Engineer: What is the target, and where does the binder sit?

Analyst: It is a DUF6950 family protein from Caulobacteraceae, possibly just one domain of it. An antibody Fv is modelled against a patch of strands and loops, bordered by the N-terminal helix. All structures and binding effects here are computed rather than measured, and they may be mistaken.

Engineer: Here is the target sequence: MLDRFLEEATARRFRDGEWDCQLFPAEWVLRVTGLDPAAEWRGRYSTALGRERILKRGGGPLAVMTKGAESVGLQRTSEPKRGDIGLIRVGGRHYGAVCLGGLWAVATSKGLAAVKPDEVERAWGGAAWLSS

And the starting Fv, numbered sequentially along each chain: VH: EVKLVESGGGLVKPGGSLKLSCAASGFEFSYFSMSWVRQSPEKRLEWVAEVKNFSDIAYYPDTVTGRFTISRDNAKNILYLEMSSLRSEDTAMYYCTRLNIGEGESISADYWGQGTLVTVSA VL: DILLTQSPASLSASVGETVTITCRASENVGTDLAWYQQKQGKSPQLLVYNAAILAEGVPSRFSGSGSDTQFSLKINTLQPEDFGTYYCQHSKKKPFTFGGGTKLEIK

Co-folded model of the target and the binder:
């Protein structure tokens, strides 16, 4: 499931409010669980500025992702596994990301990328969810 | 030290095929997308292929689509370019490059090999 | 495809001079522009990315500037080792095209 999700994601174009660095991990969780951790925010912005306003209003990217993950029953983990989601930092910027193991998948303005993070700020997974 | 070493170039007739290799060392190969860039005898540079580090998905310009295939072996740290239906305008020095996504999500070729020469001539 | 036009196509300058090379894009590329230096008989090497960020190990006499459609590479206090050809490349969208090059000859 994850490999097919990633293959489909390589054809996606970055668009704030539809497919972006915050919605990318939410789409994976939605695909696996049928529950949308970004239901409150999906489609509520269409620019980078609008995304940043939503994040600021929610207390920052960590607070927004924590609320989303908890709303669909994901649990914090200190040992993220393939298919878990997280908030990572690369080059001074935060990304919502999907764990691939040693690398993390992120949505960038240039499309899907797999990166080694400078830091994994927080990660979430669930016992009922299986990484592929 | 990052090293990229191309091989497999040579003389081939129009309509022929070649397979280029690039041996990578000095970095974690699986962390980077890779590409091929060619330089014509007139010194023009052209990007000709890219392959992602996490999948077999590849990208090509229209000038080579359907004739060139980029691939990689992450276990051996080797990048490949299979070229078929070669034409005289494919004559060039072919460089293996490592792609980096830096600040501003800006993509650049931060390391280049020394190149391998492909000559397509009747 | 986005066309990059470099100017001048060639120039000669003396050691110690300051030179500026330009790159114009046919479409807005934001700051997704890199500069490469190719010395005679060698492969290209990254000098600048994201319009203005120097690659590791590049001397501070090099500087990049510009955005959108107009970009410049400036070389202060030209050194003998700066002889070669300079290329811009955008990474806004595929295909990632290059400029035609600017050949810098040291007098």
């Amino acid at each position: 499931m994850l490999d097919r999700f990633l293959e489909e994601a390589t054809a996606r174009r970055f668009r704030d409010g539809e497919w972006d660095c915050q919605l990318f991990p939410a789409e994976w969780v939605l695909r696996v669980t049928g529950l949308d951790p970004a239901a409150e925010w999906r489609g509520r912005y269409s620019t980078a500025l609008g995304r940043e306003r939503i994040l600021k209003r929610g207390g920052g990217p960590l607070a927004v992702m924590t609320k989303g993950a908890e709303s669909v029953g994901l649990q914090r983990t200190s040992e993220p596994k393939r298919g878990d989601i997280g908030l990572i930092r690369v080059g001074g910027r935060h990304y919502g990301a999907v764990c691939l193991g040693g690398l993390w998948a992120v949505a960038t303005s240039k499309g899907l990328a797999a990166v080694k993070p400078d830091e994994v700020e927080r990660a979430w997974g669930g016992a009922a969810w299986l990484s592929s | 030290e990052v090293k990229l070493v191309e091989s497999g170039g040579g003389l081939v007739k129009p309509g022929g095929s070649l397979k280029l290799s690039c041996a990578a060392s000095g970095f974690e190969f699986s962390y980077f997308s890779m590409s091929w860039v060619r330089q014509s005898p007139e010194k023009r540079l052209e990007w000709v292929a890219e392959v992602k580090n996490f999948s077999d998905i590849a990208y090509y310009p229209d000038t080579v689509t359907g004739r060139f295939t980029i691939s990689r072996d992450n276990a051996k740290n080797i990048l490949y370019l299979e070229m078929s239906s070669l034409r005289s305008e494919d004559t060039a020095m072919y460089y293996c490059t490592r792609l980096n996504i830096g600040e501003g999500e800006s993509i650049s070729a931060d390391y280049w090999g020394q190149g391998t020469l492909v000559t397509v001539s009747a | 495809d986005i066309l990059l036009t470099q100017s001048p196509a060639s120039l000669s300058a003396s050691v110690g001079e300051t030179v500026t090379i330009t790159c114009r894009a046919s479409e807005n590329v934001g700051t997704d522009l890199a500069w490469y230096q190719q010395k005679q008989g060698k492969s290209p090497q990254l000098l600048v990315y994201n319009a203005a960020i120097l690659a590791e190990g590049v001397p501070s006499r090099f500087s990049g500037s510009g955005s959108d459609t107009q970009f410049s590479l400036k070389i202060n206090t030209l050194q003998p080792e700066d002889f070669g050809t300079y290329y811009c490349q955008h990474s806004k969208k595929k295909p990632f095209t290059f400029g035609g090059g600017t050949k810098l000859e040291i007098k």

The first trial is VH Y31F. What happens?

Analyst: Predicted affinity is lower. VH Y31, in CDR-H1, lies against target L103 and K116, and with phenylalanine no reliable binding pose emerges. Only the hydroxyl is removed, and it has no evident bonding partner, so the contacts don't explain the loss.

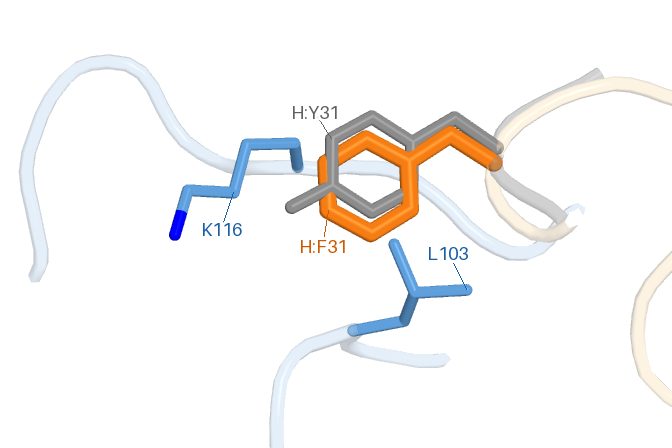
VH Y31F beside target L103 and K116, with the old side chain gray, the new one orange and target residues blue. The close-ups each come from a single predicted structure, whose polar contacts are dashed; the text goes by what most predictions agree on, which may be fewer bonds.

Engineer: What about VH I107V, in CDR-H3?

Analyst: That is a large predicted loss. The isoleucine rests against target K110, while the valine variant cannot be placed with confidence. Lysine has a long hydrocarbon stem, and valine, one carbon smaller than isoleucine, may cover it less well.

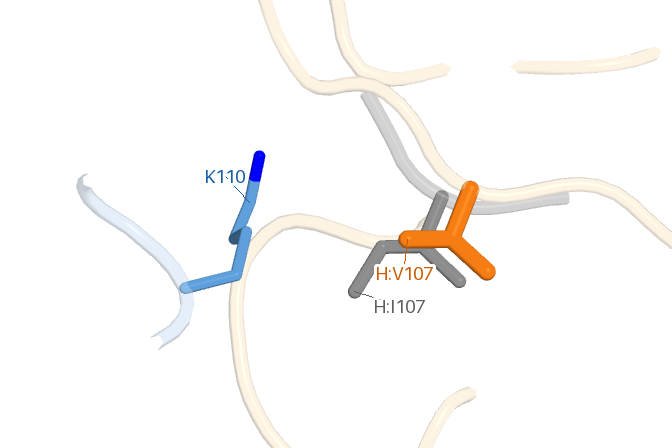
VH I107V next to target K110.

Engineer: And VH K52P/VL S91W?

Analyst: It is expected to be a much weaker binder. VH K52 only grazes target L112, as VL S91 does target K110, and the variant has no dependable pose. Proline could distort CDR-H2, or tryptophan could crowd the lysine, but their effects can't be separated.

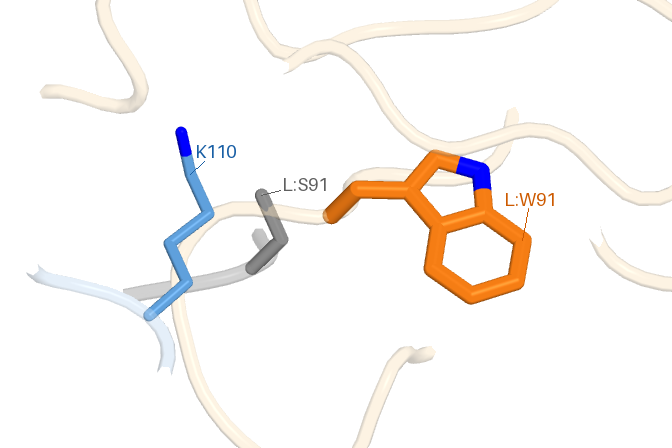
VL S91W near target K110.

Engineer: How does VH E105Q fare?

Analyst: It is expected to hurt badly. This CDR-H3 glutamate forms a salt bridge with target R93, hydrogen bonds to target Y95 and S109, and lies against target T108, while its backbone bonds to target K110. With glutamine, the pose becomes uncertain. The shape is similar but the charge is gone, which suggests that a polar side chain here depends on pairing with the arginine.

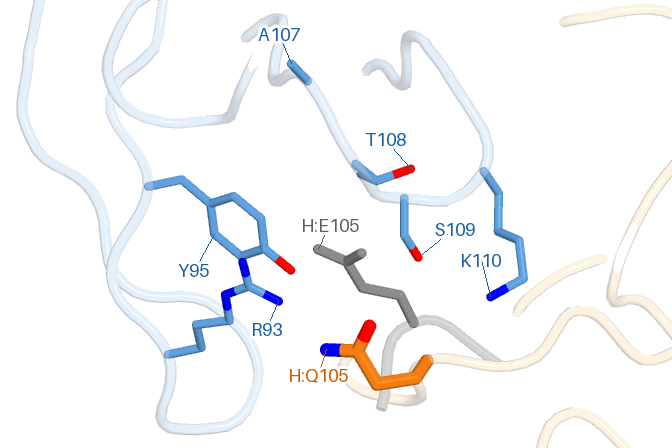
VH E105Q, laid onto the earlier pose, with target R93, Y95, T108, S109 and K110.

Engineer: Next is VH E105W/VL K93E.

Analyst: This is a better predicted binder and becomes the running best. Tryptophan gives up the glutamate's polar network and spreads over target V90, Y95, V106, T108, K110, A113 and V115. The backbone of VH G104 gains a hydrogen bond to target K110, while VH I107 loses its contact there. Burying nonpolar surface plausibly replaces the charge pairing. VL position 93 makes no lasting contact either way, though its edit may still contribute.

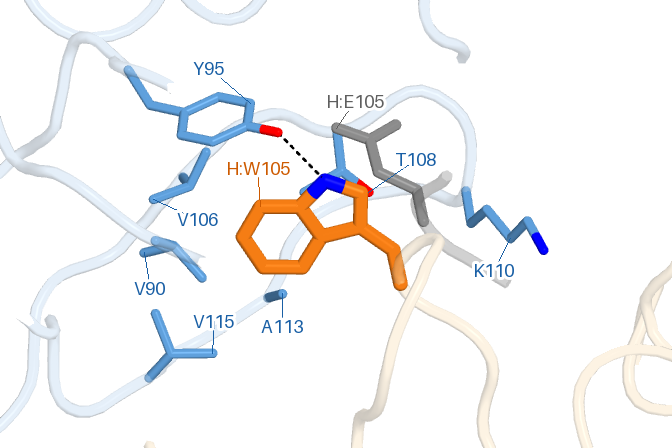
VH E105W among target V90, Y95, V106, T108, K110, A113 and V115.

Engineer: On that new background, what about VH Y31F/W105E/I107V?

Analyst: Predicted affinity is far lower. VH F31 keeps the tyrosine's contacts and the glutamate recovers its network, but the tryptophan's broad coverage goes and the pose shifts. VH V107 only brushes target K110, which loses its bond to VH G104 and its close fit against VL D32. A looser hold on that lysine may matter, but no single edit can be blamed.

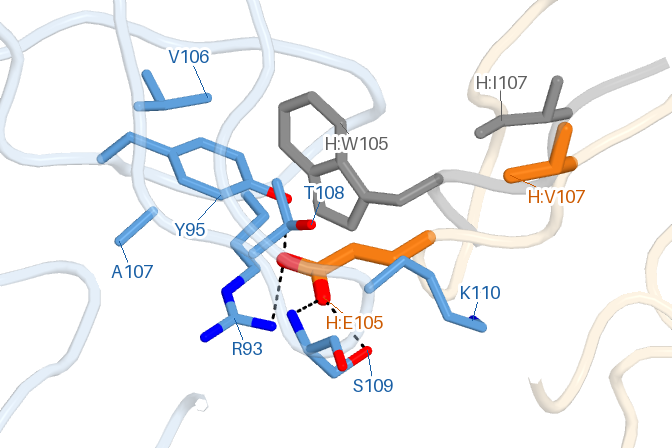
VH W105E/I107V with target R93, Y95, T108, S109 and K110.

Engineer: And VH Y31L/VH F54Y/VL D32Y?

Analyst: The result is a large predicted loss, with no trustworthy pose. VH position 31 loses its ring beside target L103. VH F54, which touches target T10, L112 and A114, gains a hydroxyl in a mostly nonpolar spot. VL D32, in CDR-L1, loses the charge that pairs with target K110. Any of these could be responsible.

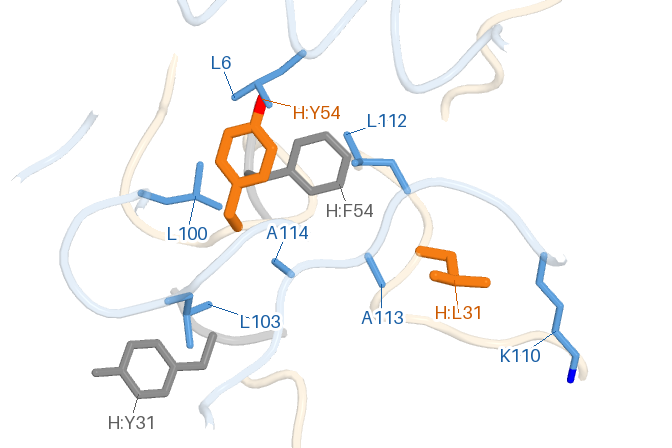
VH F54Y/Y31L with target L6, L100, L103, L112, A113 and A114.

Engineer: What does VH G104S/VL E93K do?

Analyst: It is expected to hurt. Serine keeps the backbone bond to target K110, and the restored VL lysine has no stable contact. Elsewhere, VH N53 loses its hydrogen bond to the backbone of target A114. The loop may prefer glycine's flexibility, or the charge reversal may matter, but the contacts don't settle it.

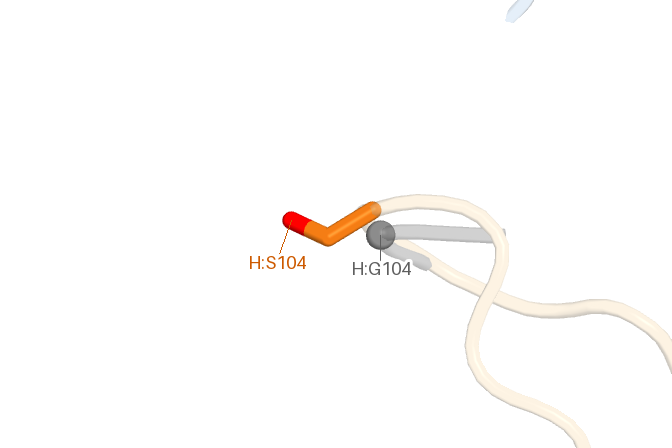
VH G104S, with no target residue close enough to be drawn.

Engineer: Now VH Y31F alone, on the running best with VH W105.

Analyst: Predicted affinity is essentially unchanged, so the running best stands. The ring still meets target L103 and exchanges target K116 for G102. The hydroxyl seems dispensable here, although removing it costs the starting design. An edit's effect can depend on its background.

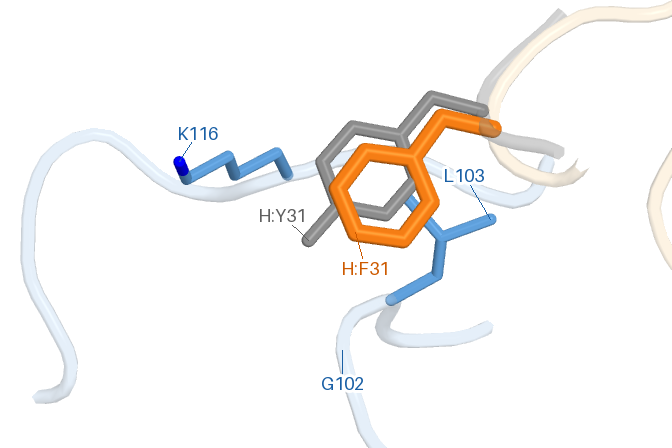
VH Y31F beside target G102, L103 and K116.

Engineer: What about VH W105E/VL V29I?

Analyst: That is a poorer predicted binder. Glutamate again pairs with target R93, and VH I107 returns to target K110, but the tryptophan's nonpolar contacts and the VH G104 bond disappear. VL position 29 has no lasting contact before or after. Tryptophan probably suits this background better, though an indirect effect of the VL edit is possible.

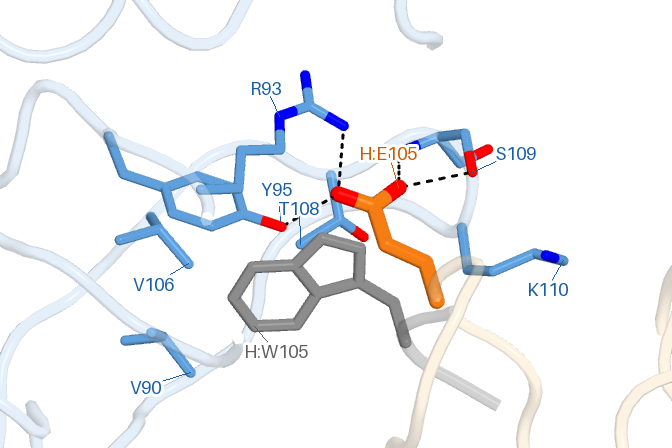
VH W105E with target V90, R93, Y95, V106, T108, S109 and K110.

Engineer: And VH Y31V/VL D32Y?

Analyst: It is expected to be a far weaker binder, and it has no reliable pose. Valine offers target L103 less surface than tyrosine, and VL Y32 cannot form the salt bridge to target K110. Both trials containing VL D32Y fare very poorly in prediction, but both also remove the ring at VH position 31.

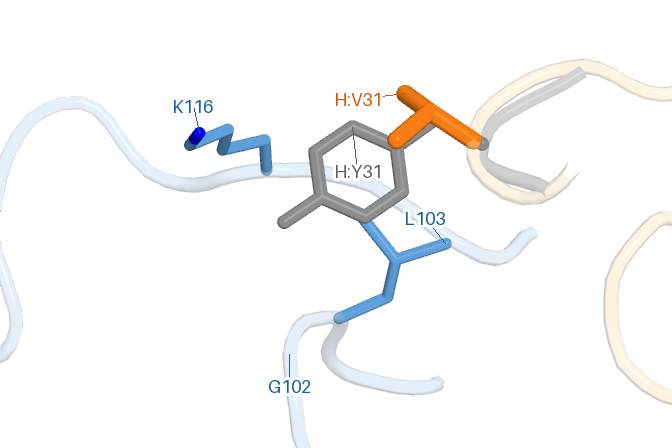
VH Y31V near target G102, L103 and K116.

Engineer: How about VH N53L, in CDR-H2?

Analyst: It brings a predicted gain and becomes the running best. Asparagine's hydrogen bond to the target A114 backbone gives way to leucine resting on target A113, and the pose shifts. VH Y31 leaves target K116 to lie against target L100 and bond to its backbone, while VH F32 reaches target L103. VH F54 loses target A114, and VH I57 loses target E7. This lone edit appears to seat the binder better on a nonpolar stretch.

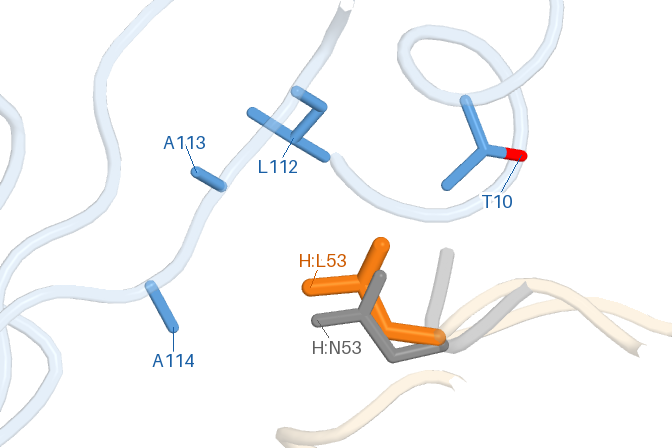
VH N53L, with the old binder laid onto the new pose, near target T10, L112, A113 and A114.

Engineer: From there, VH Y31V/F32Y?

Analyst: Predicted affinity is lower. VH V31 still touches target L100 and L103 but cannot keep the hydrogen bond, and VH Y32 stays against target L103. A salt bridge appears between VH E28 and target R82 without making up the difference. The smaller valine may cover the leucines less well, though the added hydroxyl next door could also cost something.

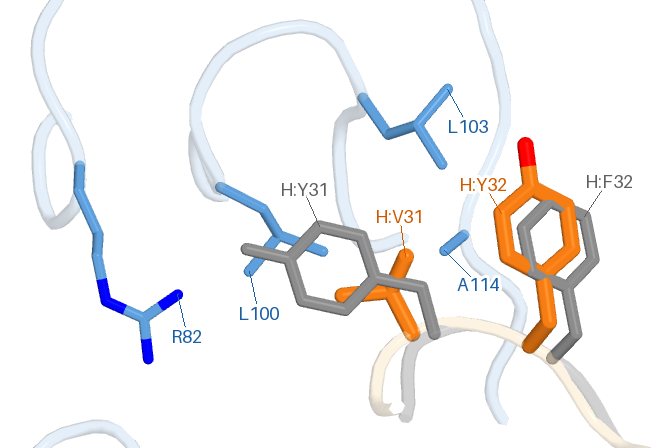
VH Y31V/F32Y with target R82, L100, L103 and A114.

Engineer: What happens with VH E103V?

Analyst: It is expected to make little difference, and the edit is not kept. Either side chain sits against target G91, though VH W105 loses touch with target V115. The glutamate has no salt bridge here, which may be why its charge is expendable.

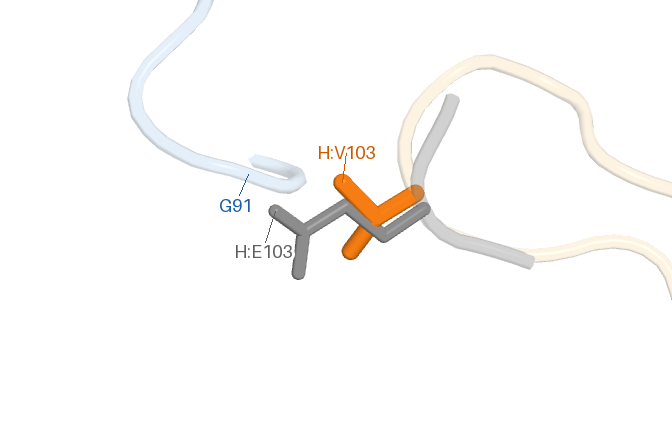
VH E103V next to target G91.

Engineer: And VH Y31F/VH W105E/VL F96Y?

Analyst: This is expected to be a stronger binder and becomes the running best. VH F31 loses the hydrogen bond but keeps target L100 and L103 and adds target A114. VH E105 trades the tryptophan's nonpolar spread for the salt bridge to target R93 and hydrogen bonds to target Y95 and S109. VL position 96 has no consistent contact either way. Earlier returns to glutamate come with predicted losses, so VH L53 may have changed what fits, but these edits share the credit.

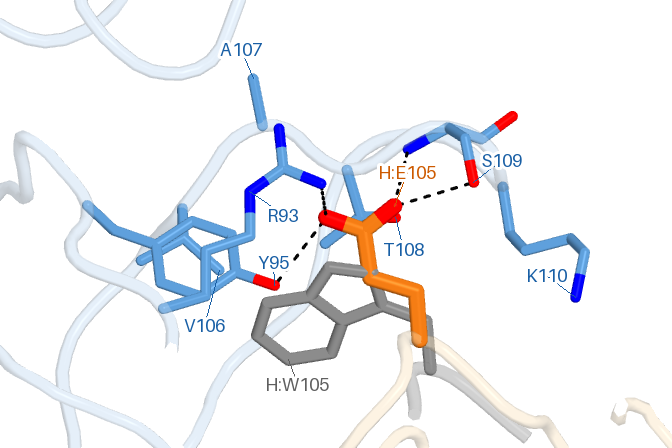
VH W105E with target R93, Y95, T108, S109 and K110.

Engineer: Which design is best overall?

Analyst: That last one, a far better predicted binder than the start, with a confidently modelled interface. It carries VH Y31F/N53L and VL K93E/F96Y, with VH E105 restored: VH: EVKLVESGGGLVKPGGSLKLSCAASGFEFSFFSMSWVRQSPEKRLEWVAEVKLFSDIAYYPDTVTGRFTISRDNAKNILYLEMSSLRSEDTAMYYCTRLNIGEGESISADYWGQGTLVTVSA VL: DILLTQSPASLSASVGETVTITCRASENVGTDLAWYQQKQGKSPQLLVYNAAILAEGVPSRFSGSGSDTQFSLKINTLQPEDFGTYYCQHSKEKPYTFGGGTKLEIK

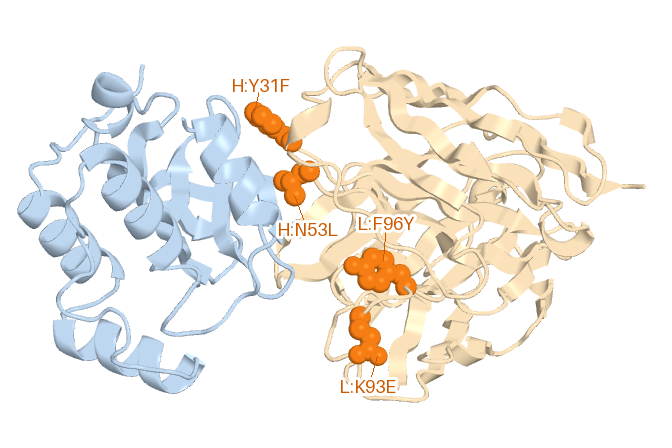
The whole final complex, with the target pale blue, the binder pale orange and side chains that differ from the start as orange spheres.

Engineer: So what does this target want from a binder?

Analyst: The predictions favor nonpolar coverage alongside well-placed acids. Aromatic rings at VH positions 31 and 32 cover target L100 and L103. Leucine at VH position 53 meets target A113, the only edit with a predicted gain on its own. VH F54 lies against target L6 and L112, and VH I57 against target T10 and A11. At VH position 105, glutamate engages target R93, Y95 and S109, while tryptophan offers a nonpolar alternative, depending on the background. Target K110 is held by VL D32's charge, VH I107's side chain and backbone bonds from VH E105 and VL S91.

The predictions argue against glutamine at VH position 105 and valine at VH position 107. Smaller aliphatic residues at VH position 31, and tyrosine or tryptophan replacing VL D32 or S91 respectively, also look unfavorable, though that evidence comes only from combined edits.